# Shaping a nanobody against a SmpA/OmlA domain protein

The target is a lipoprotein SmpA/OmlA domain-containing protein from Chryseobacterium sp. Leaf180, possibly just one domain of it. The binder is a 114-residue nanobody. Every structure and every effect on binding described here comes from computation, not experiment.

Target sequence: MDAIHDRQFEKVKKGMNISECRNILGEPDESKIFDNYIMDVYYYFPMAEARFFYSQKDRKLRTTWRTDCD

Starting design: QVQLQESGGGLVQAGGSLRLSCAASGSSISTQLPGWYRQAPGKQREFVAISVNEDLVYAGSVKGRFTISRDNAKNTVYLQMNSLEPEDTAVYYCNVETRKGKYWGQGTQVTVSA

This is the structural model for those sequences.
Amino acid sequence: MDAIHDRQFEKVKKGMNISECRNILGEPDESKIFDNYIMDVYYYFPMAEARFFYSQKDRKLRTTWRTDCD
Amino acid sequence: QVQLQESGGGLVQAGGSLRLSCAASGSSISTQLPGWYRQAPGKQREFVAISVNEDLVYAGSVKGRFTISRDNAKNTVYLQMNSLEPEDTAVYYCNVETRKGKYWGQGTQVTVSA
Repeated sequence: MDAIHDRQFEKVKKGMNISECRNILGEPDESKIFDNYIMDVYYYFPMAEARFFYSQKDRKLRTTWRTDCD
Repeated sequence: QVQLQESGGGLVQAGGSLRLSCAASGSSISTQLPGWYRQAPGKQREFVAISVNEDLVYAGSVKGRFTISRDNAKNTVYLQMNSLEPEDTAVYYCNVETRKGKYWGQGTQVTVSA
């Protein structure tokens, strides 16, 4: 449910290391490496996804993006 | 629905610059995930750049040469392409990801001559 995923996402904050975030969120469904970022993607029912962007320089979370409509 | 219109493509000599524009309508891009992709003949469409809130994400192949930006007042996203090389020749596509789906423009041709 959306409330359960929202609680997990609230535990993840900017500045956290990618390993810390993955321990909270679980292994990502997809992970892609860009020049300056690592993007982890988590898919959630019914068609939602959340994206987590970690700086390649220090592997810390910089920003996120979600498709679900809140 | 989001509608996208690219412009600014053309023919340019190697070392030159072009600025692509993508005018969006139907929804504000300020809460969306706008970006640019490209497809050269015979190749798969590849990622170029995406704007995620205040963070700008680039493909390694365009590092330091291309800059994505946006103008919220015009609901428009831009790609400034500098130091163009023949290998940058492709159709460039604007993309906007929303909570309702992904939307694509029709593409604009960029041709970089040696």

Residues are numbered sequentially along each chain, not by an antibody scheme. The starting design sits against the target's strands and a neighbouring loop. Binder Leu33 in CDR1 lies on target Arg51 and Trp65. CDR2 covers target Phe34, Tyr37, Phe53 and Thr63, and its backbone hydrogen-bonds to the loop at Asp35 and Asn36. CDR3 reaches target Arg51, Thr67 and Cys69.

## Design 1: Q32N, L33F and G101R

In the binder's CDR1, Gln32 grazes target Trp65, while Leu33 rests on Arg51 and Trp65. Gly101 in CDR3 makes no lasting contact. With Q32N, L33F and G101R, the complex is predicted to form less readily, so the starting design remains the running best. No reliable pose emerges, and the loss cannot be assigned to any one replacement.

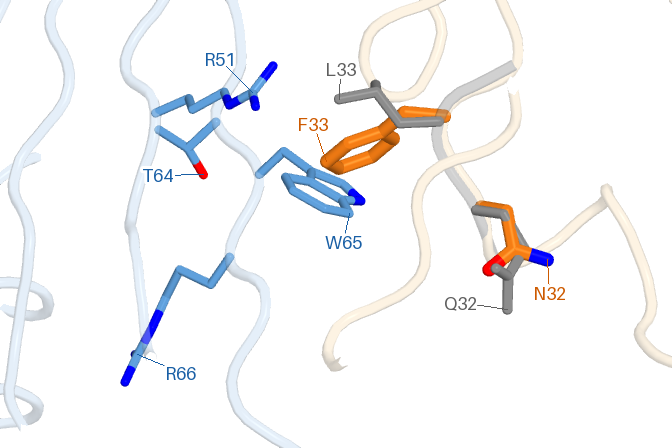
L33F and Q32N, overlaid on the earlier pose near target Arg51, Thr64, Trp65 and Arg66, with old side chains gray, new ones orange and target residues blue. In every panel, a dashed line is a polar contact in that particular model; the text counts only contacts that most of the models share.

## Design 2: L33F, P34V and G101R

Binder Leu33, on target Arg51 and Trp65, again becomes phenylalanine. P34V in CDR1 and G101R change residues with no stable contact. Predicted binding is greatly enhanced, and all three replacements are carried forward in the new running best.

Phe33 adds target Phe53 to its partners, Val34 makes no steady contact, and Arg101 only brushes Thr67. Elsewhere, binder Ile50 gains contact with target Phe34, Val52 with Trp65, and Lys63 forms a salt bridge with Asp35. Binder Tyr58 loses its backbone bond to Asn36, and Arg99 its packing on Thr67.

A phenyl ring plausibly suits this aromatic patch, but Design 1 also contains L33F and G101R. Keeping Gln32 or replacing Pro34 may let the loop present the ring differently. No single replacement can take the credit.

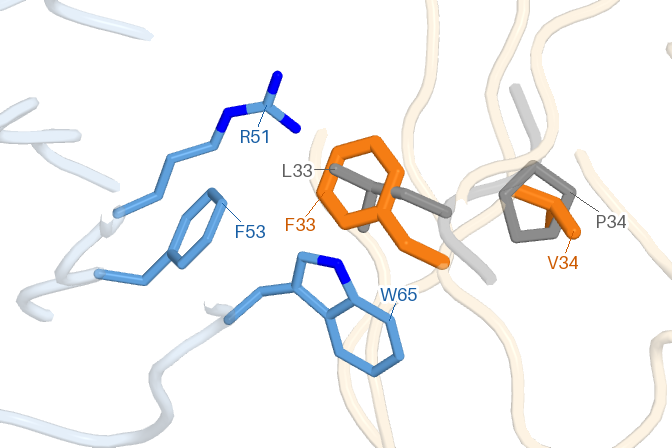
L33F and P34V beside target Arg51, Phe53 and Trp65.

## Design 3: D55Y

Binder Asp55 in CDR2 hydrogen-bonds to target Tyr37 and lies against Tyr37 and Thr63. The predicted verdict on D55Y is weaker binding.

Tyr55 keeps the packing, adds target Arg62 and bonds to its backbone, but loses the hydrogen bond to Tyr37. Binder Glu97, Arg99 and Lys102 also each lose a contact. The long ring may shift the nanobody enough to loosen CDR3.

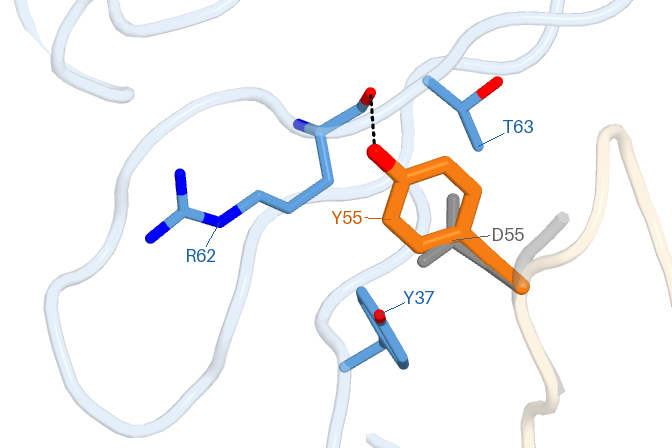
D55Y with target Tyr37, Arg62 and Thr63.

## Design 4: E97D

Binder Glu97 in CDR3 forms a salt bridge with target Arg51 and a hydrogen bond with Thr67. If it undergoes E97D, the complex is expected to form far less readily, and no dependable pose is found. Aspartate keeps the charge but is one carbon shorter, so reach probably matters here.

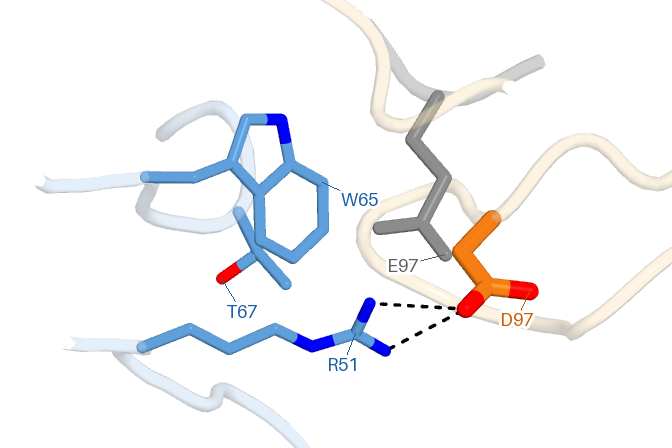
E97D near target Arg51, Trp65 and Thr67.

## Design 5: F33H, V57A and R101L

Binder Phe33 lies on target Arg51, Phe53 and Trp65. Val57 in CDR2 sits among Phe34, Tyr37 and Phe53, and Arg101 skims Thr67. With F33H, V57A and R101L, modelled binding is sharply diminished, and the pose is uncertain. A more polar ring at 33 and a smaller side chain at 57 could both weaken hydrophobic packing, though the three effects cannot be separated.

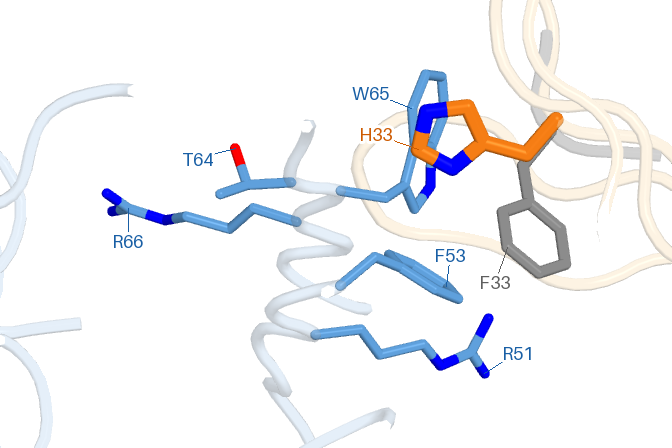
F33H, overlaid on the earlier pose, with target Arg51, Phe53 and Trp65.

## Design 6: V52T

Binder Val52 in CDR2 nestles against target Phe53, Thr63 and Trp65. The computed verdict on V52T is much worse binding, with no convincing pose. Threonine has nearly the same shape but trades a methyl for a hydroxyl, which is probably costly to bury beside two aromatic rings.

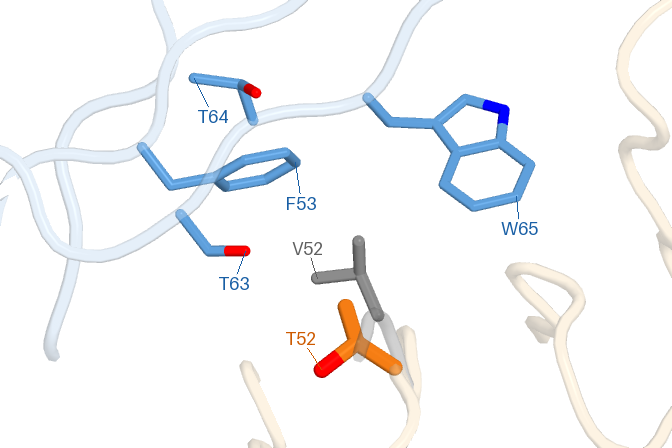
V52T, overlaid on the earlier pose, with target Phe53, Thr63, Thr64 and Trp65.

## Design 7: F33Q, R99Y and K100Y

Binder Phe33 covers target Arg51, Phe53 and Trp65. In CDR3, Arg99 lies on Trp65 and pairs its backbone with that of Asp68, while Lys100 lightly touches Thr67 through Asp70. After F33Q, R99Y and K100Y, the complex is predicted to form much less readily, and the binder cannot be placed reliably. Losing the ring at 33 or the arginine at 99 could each contribute.

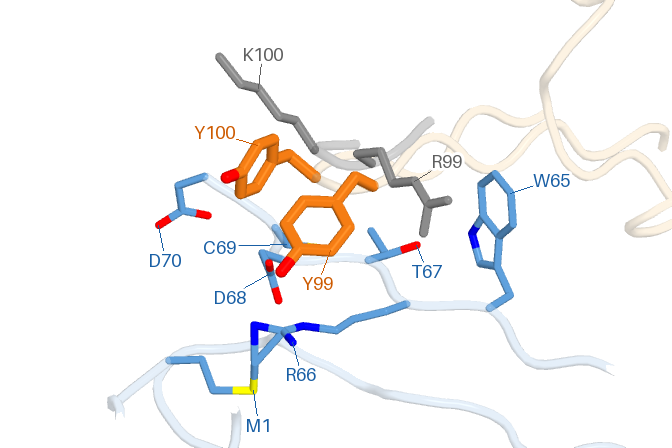
R99Y and K100Y, overlaid on the earlier pose, along target Trp65 through Asp70.

## Design 8: N53G

Binder Asn53 in CDR2 hydrogen-bonds to target Thr63 and to the backbone of Thr64. The N53G mutant shows greatly diminished predicted binding and no trustworthy pose. Glycine removes the amide and makes the loop more flexible, and either change could unseat CDR2.

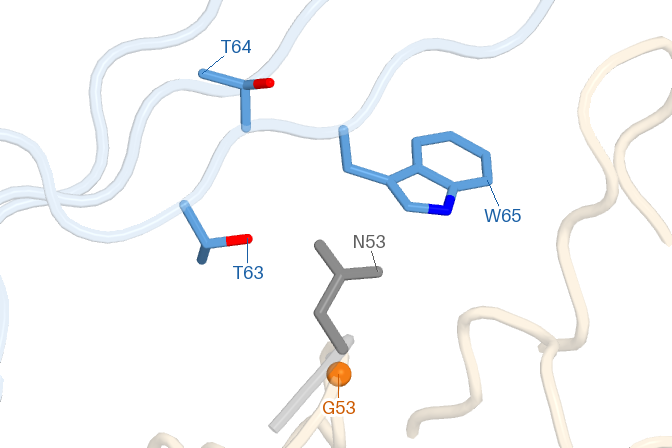
N53G beside target Thr63, Thr64 and Trp65.

## Design 9: N53T

Binder Asn53, with its bonds to target Thr63 and Thr64, now becomes threonine. For N53T, the modelled verdict is far weaker binding, again without a settled pose. Together with Design 8, this suggests that the site needs the reach and bonding geometry of the amide, which a short hydroxyl side chain cannot copy.

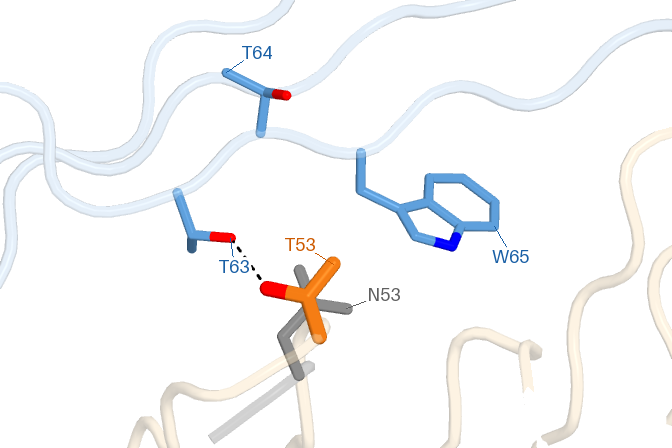
N53T beside target Thr63, Thr64 and Trp65.

## Design 10: R99H

Binder Arg99 rests on target Trp65 and shares a backbone hydrogen bond with Asp68. With R99H, the complex is expected to form far less readily, and its arrangement is unresolved. Arginine can lay a long, positively charged side chain across tryptophan, whereas the shorter, mostly neutral histidine probably cannot.

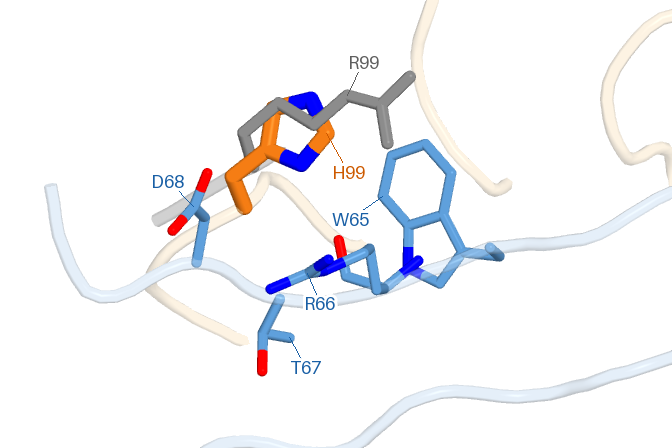
R99H near target Trp65, Arg66, Thr67 and Asp68.

## Design 11: I50Y

Binder Ile50 in CDR2 touches target Phe34. In the I50Y mutant, computed binding is diminished.

Tyr50 contacts target Phe34, Met39 and Phe53. Binder Tyr58 regains its bond to Asn36, and Arg99 forms a salt bridge with Asp68. However, binder Glu97 and Thr98 lose their hydrogen bonds to Thr67, and Lys102 its packing on Glu49. As in Design 3, extra bulk in CDR2 seems to disturb CDR3, so local gains need not help the whole interface.

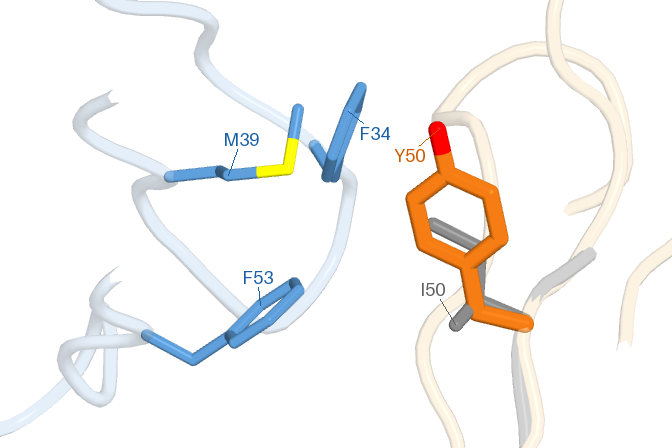
I50Y with target Phe34, Met39 and Phe53.

## Design 12: Y58L, K100R and K102M

Binder Tyr58 in CDR2 bonds backbone to backbone with target Asp35, and Lys100 grazes Thr67 through Asp70. Lys102 in CDR3 lies against Glu49 and Cys69, forming a salt bridge with Glu49 close to the like-charged Arg51. The predicted verdict on Y58L, K100R and K102M is much worse binding, with no secure pose. Methionine cannot keep the salt bridge, which is one possible cause among the three replacements.

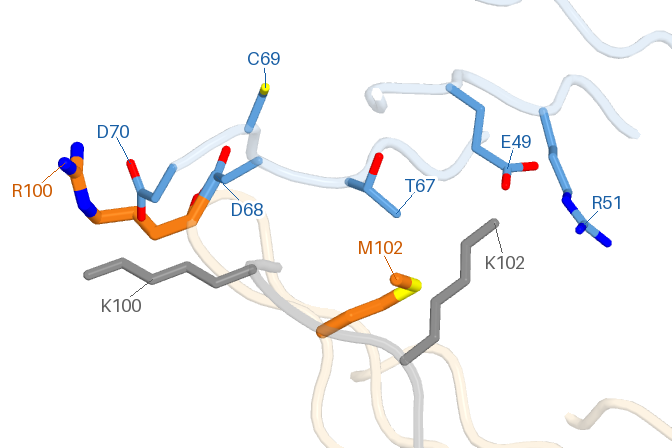
K102M and K100R near target Glu49, Arg51 and Thr67 through Asp70.

## Design 13: D55Y, A59S and E97T

Binder Asp55 bonds to target Tyr37 and touches Thr63, Ala59 in CDR2 brushes Phe34 and Asp35, and Glu97 engages Arg51 and Thr67. Given D55Y, A59S and E97T, the complex is modelled to form far less readily, and no clear pose appears. D55Y alone causes a smaller predicted loss. Removing the charge at 97 plausibly deepens it, although A59S may contribute.

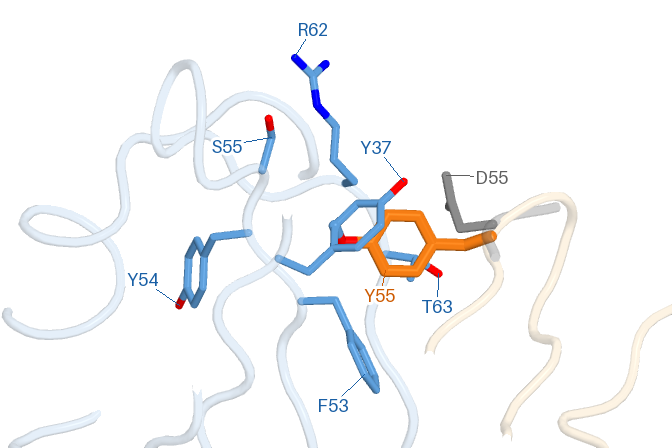
D55Y among target Tyr37, Phe53, Arg62 and Thr63.

## Design 14: R99Q

Binder Arg99, which lies on target Trp65 and bonds to the Asp68 backbone, becomes glutamine. Predicted binding for R99Q is greatly diminished, and the pose is unreliable. Glutamine is flexible and polar, but like histidine and tyrosine it lacks arginine's long, charged side chain, which appears to be what this site needs.

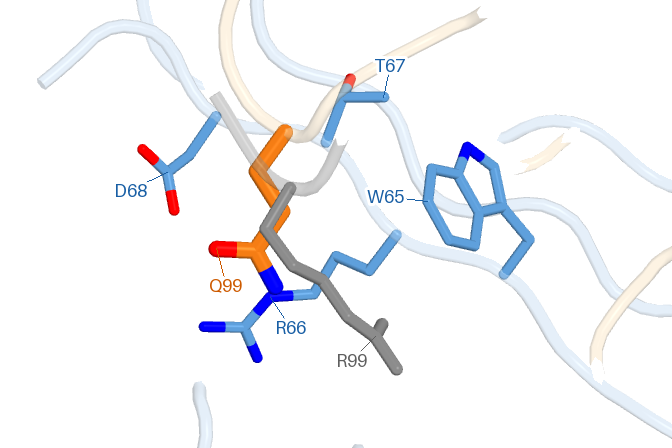
R99Q near target Trp65, Arg66, Thr67 and Asp68.

## Design 15: Y58A

Binder Tyr58 meets the target through a backbone hydrogen bond with Asp35. The computed verdict on Y58A is worse binding.

Ala58 loses that bond and only grazes target Phe34 and Tyr37. Binder Ile50 gains contact with Phe53, but Asn53 loses its bond to Thr64, and Asp55 lets go of Tyr37. Alanine has the same backbone atoms, so the tyrosine ring probably helps indirectly by holding CDR2 in position.

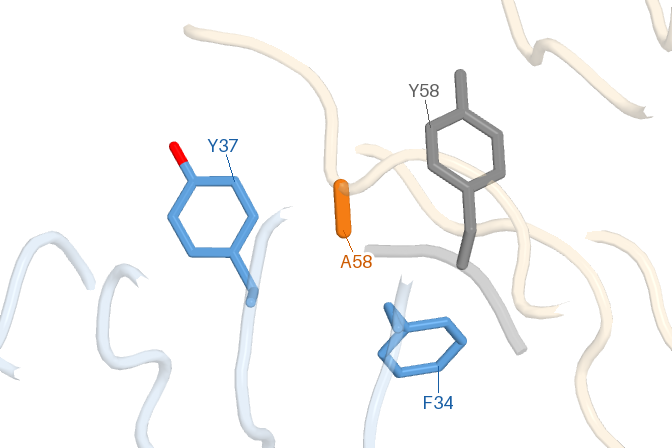
Y58A with target Phe34 and Tyr37, the earlier binder overlaid on the new pose.

## Design 16: D55H

Binder Asp55 hydrogen-bonds to target Tyr37 and rests against Tyr37 and Thr63. With D55H, the complex is predicted to form more readily, and this design becomes the running best.

His55 keeps the hydrogen bond to target Tyr37 and now packs against Arg62 and Thr63, while binder Tyr58 recovers its backbone bond to Asn36. Tyrosine at 55 also reaches Arg62 but gives up the Tyr37 bond. Histidine's smaller ring seems able to do both.

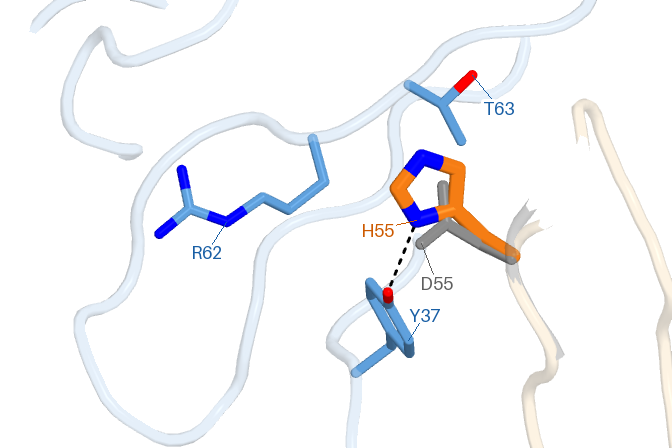
D55H with target Tyr37, Arg62 and Thr63.

## What this target wants

The best design overall is Design 16, carrying L33F, P34V, D55H and G101R. Its predicted binding is far better than that of the starting design, though the modelled interface is only moderately certain.

Final design: QVQLQESGGGLVQAGGSLRLSCAASGSSISTQFVGWYRQAPGKQREFVAISVNEHLVYAGSVKGRFTISRDNAKNTVYLQMNSLEPEDTAVYYCNVETRKRKYWGQGTQVTVSA

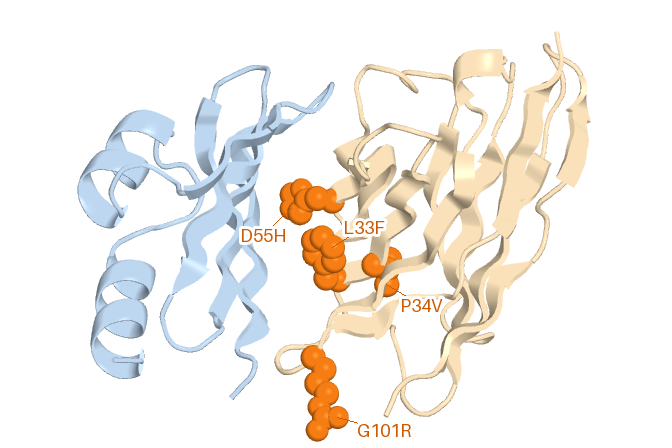
The whole final complex, with the target pale blue, the binder pale orange and side chains that differ from the start as orange spheres.

The predictions favor nonpolar side chains over the target's aromatic patch of Phe34, Tyr37, Phe53 and Trp65. Binder Phe33, Ile50, Val52 and Val57 provide this cover, with the clearest single-replacement evidence at 50 and 52. Phe33 is supported only in combination with Val34 and Arg101.

Around that patch, the predictions favor polar groups of the right length: an amide at binder 53 for target Thr63 and Thr64, histidine at 55 for Tyr37 and Arg62, glutamate at 97 for Arg51, and arginine at 99 for Trp65. Binder Tyr58 appears to support the backbone pairing with the target's loop, and Lys63 and Lys102 meet target Asp35 and Glu49, though neither lysine is tested alone.

The predictions argue against a hydroxyl at binder 52, tyrosine at 50 or 55, shorter side chains at 53, 97 or 99, and removal of the ring at 58.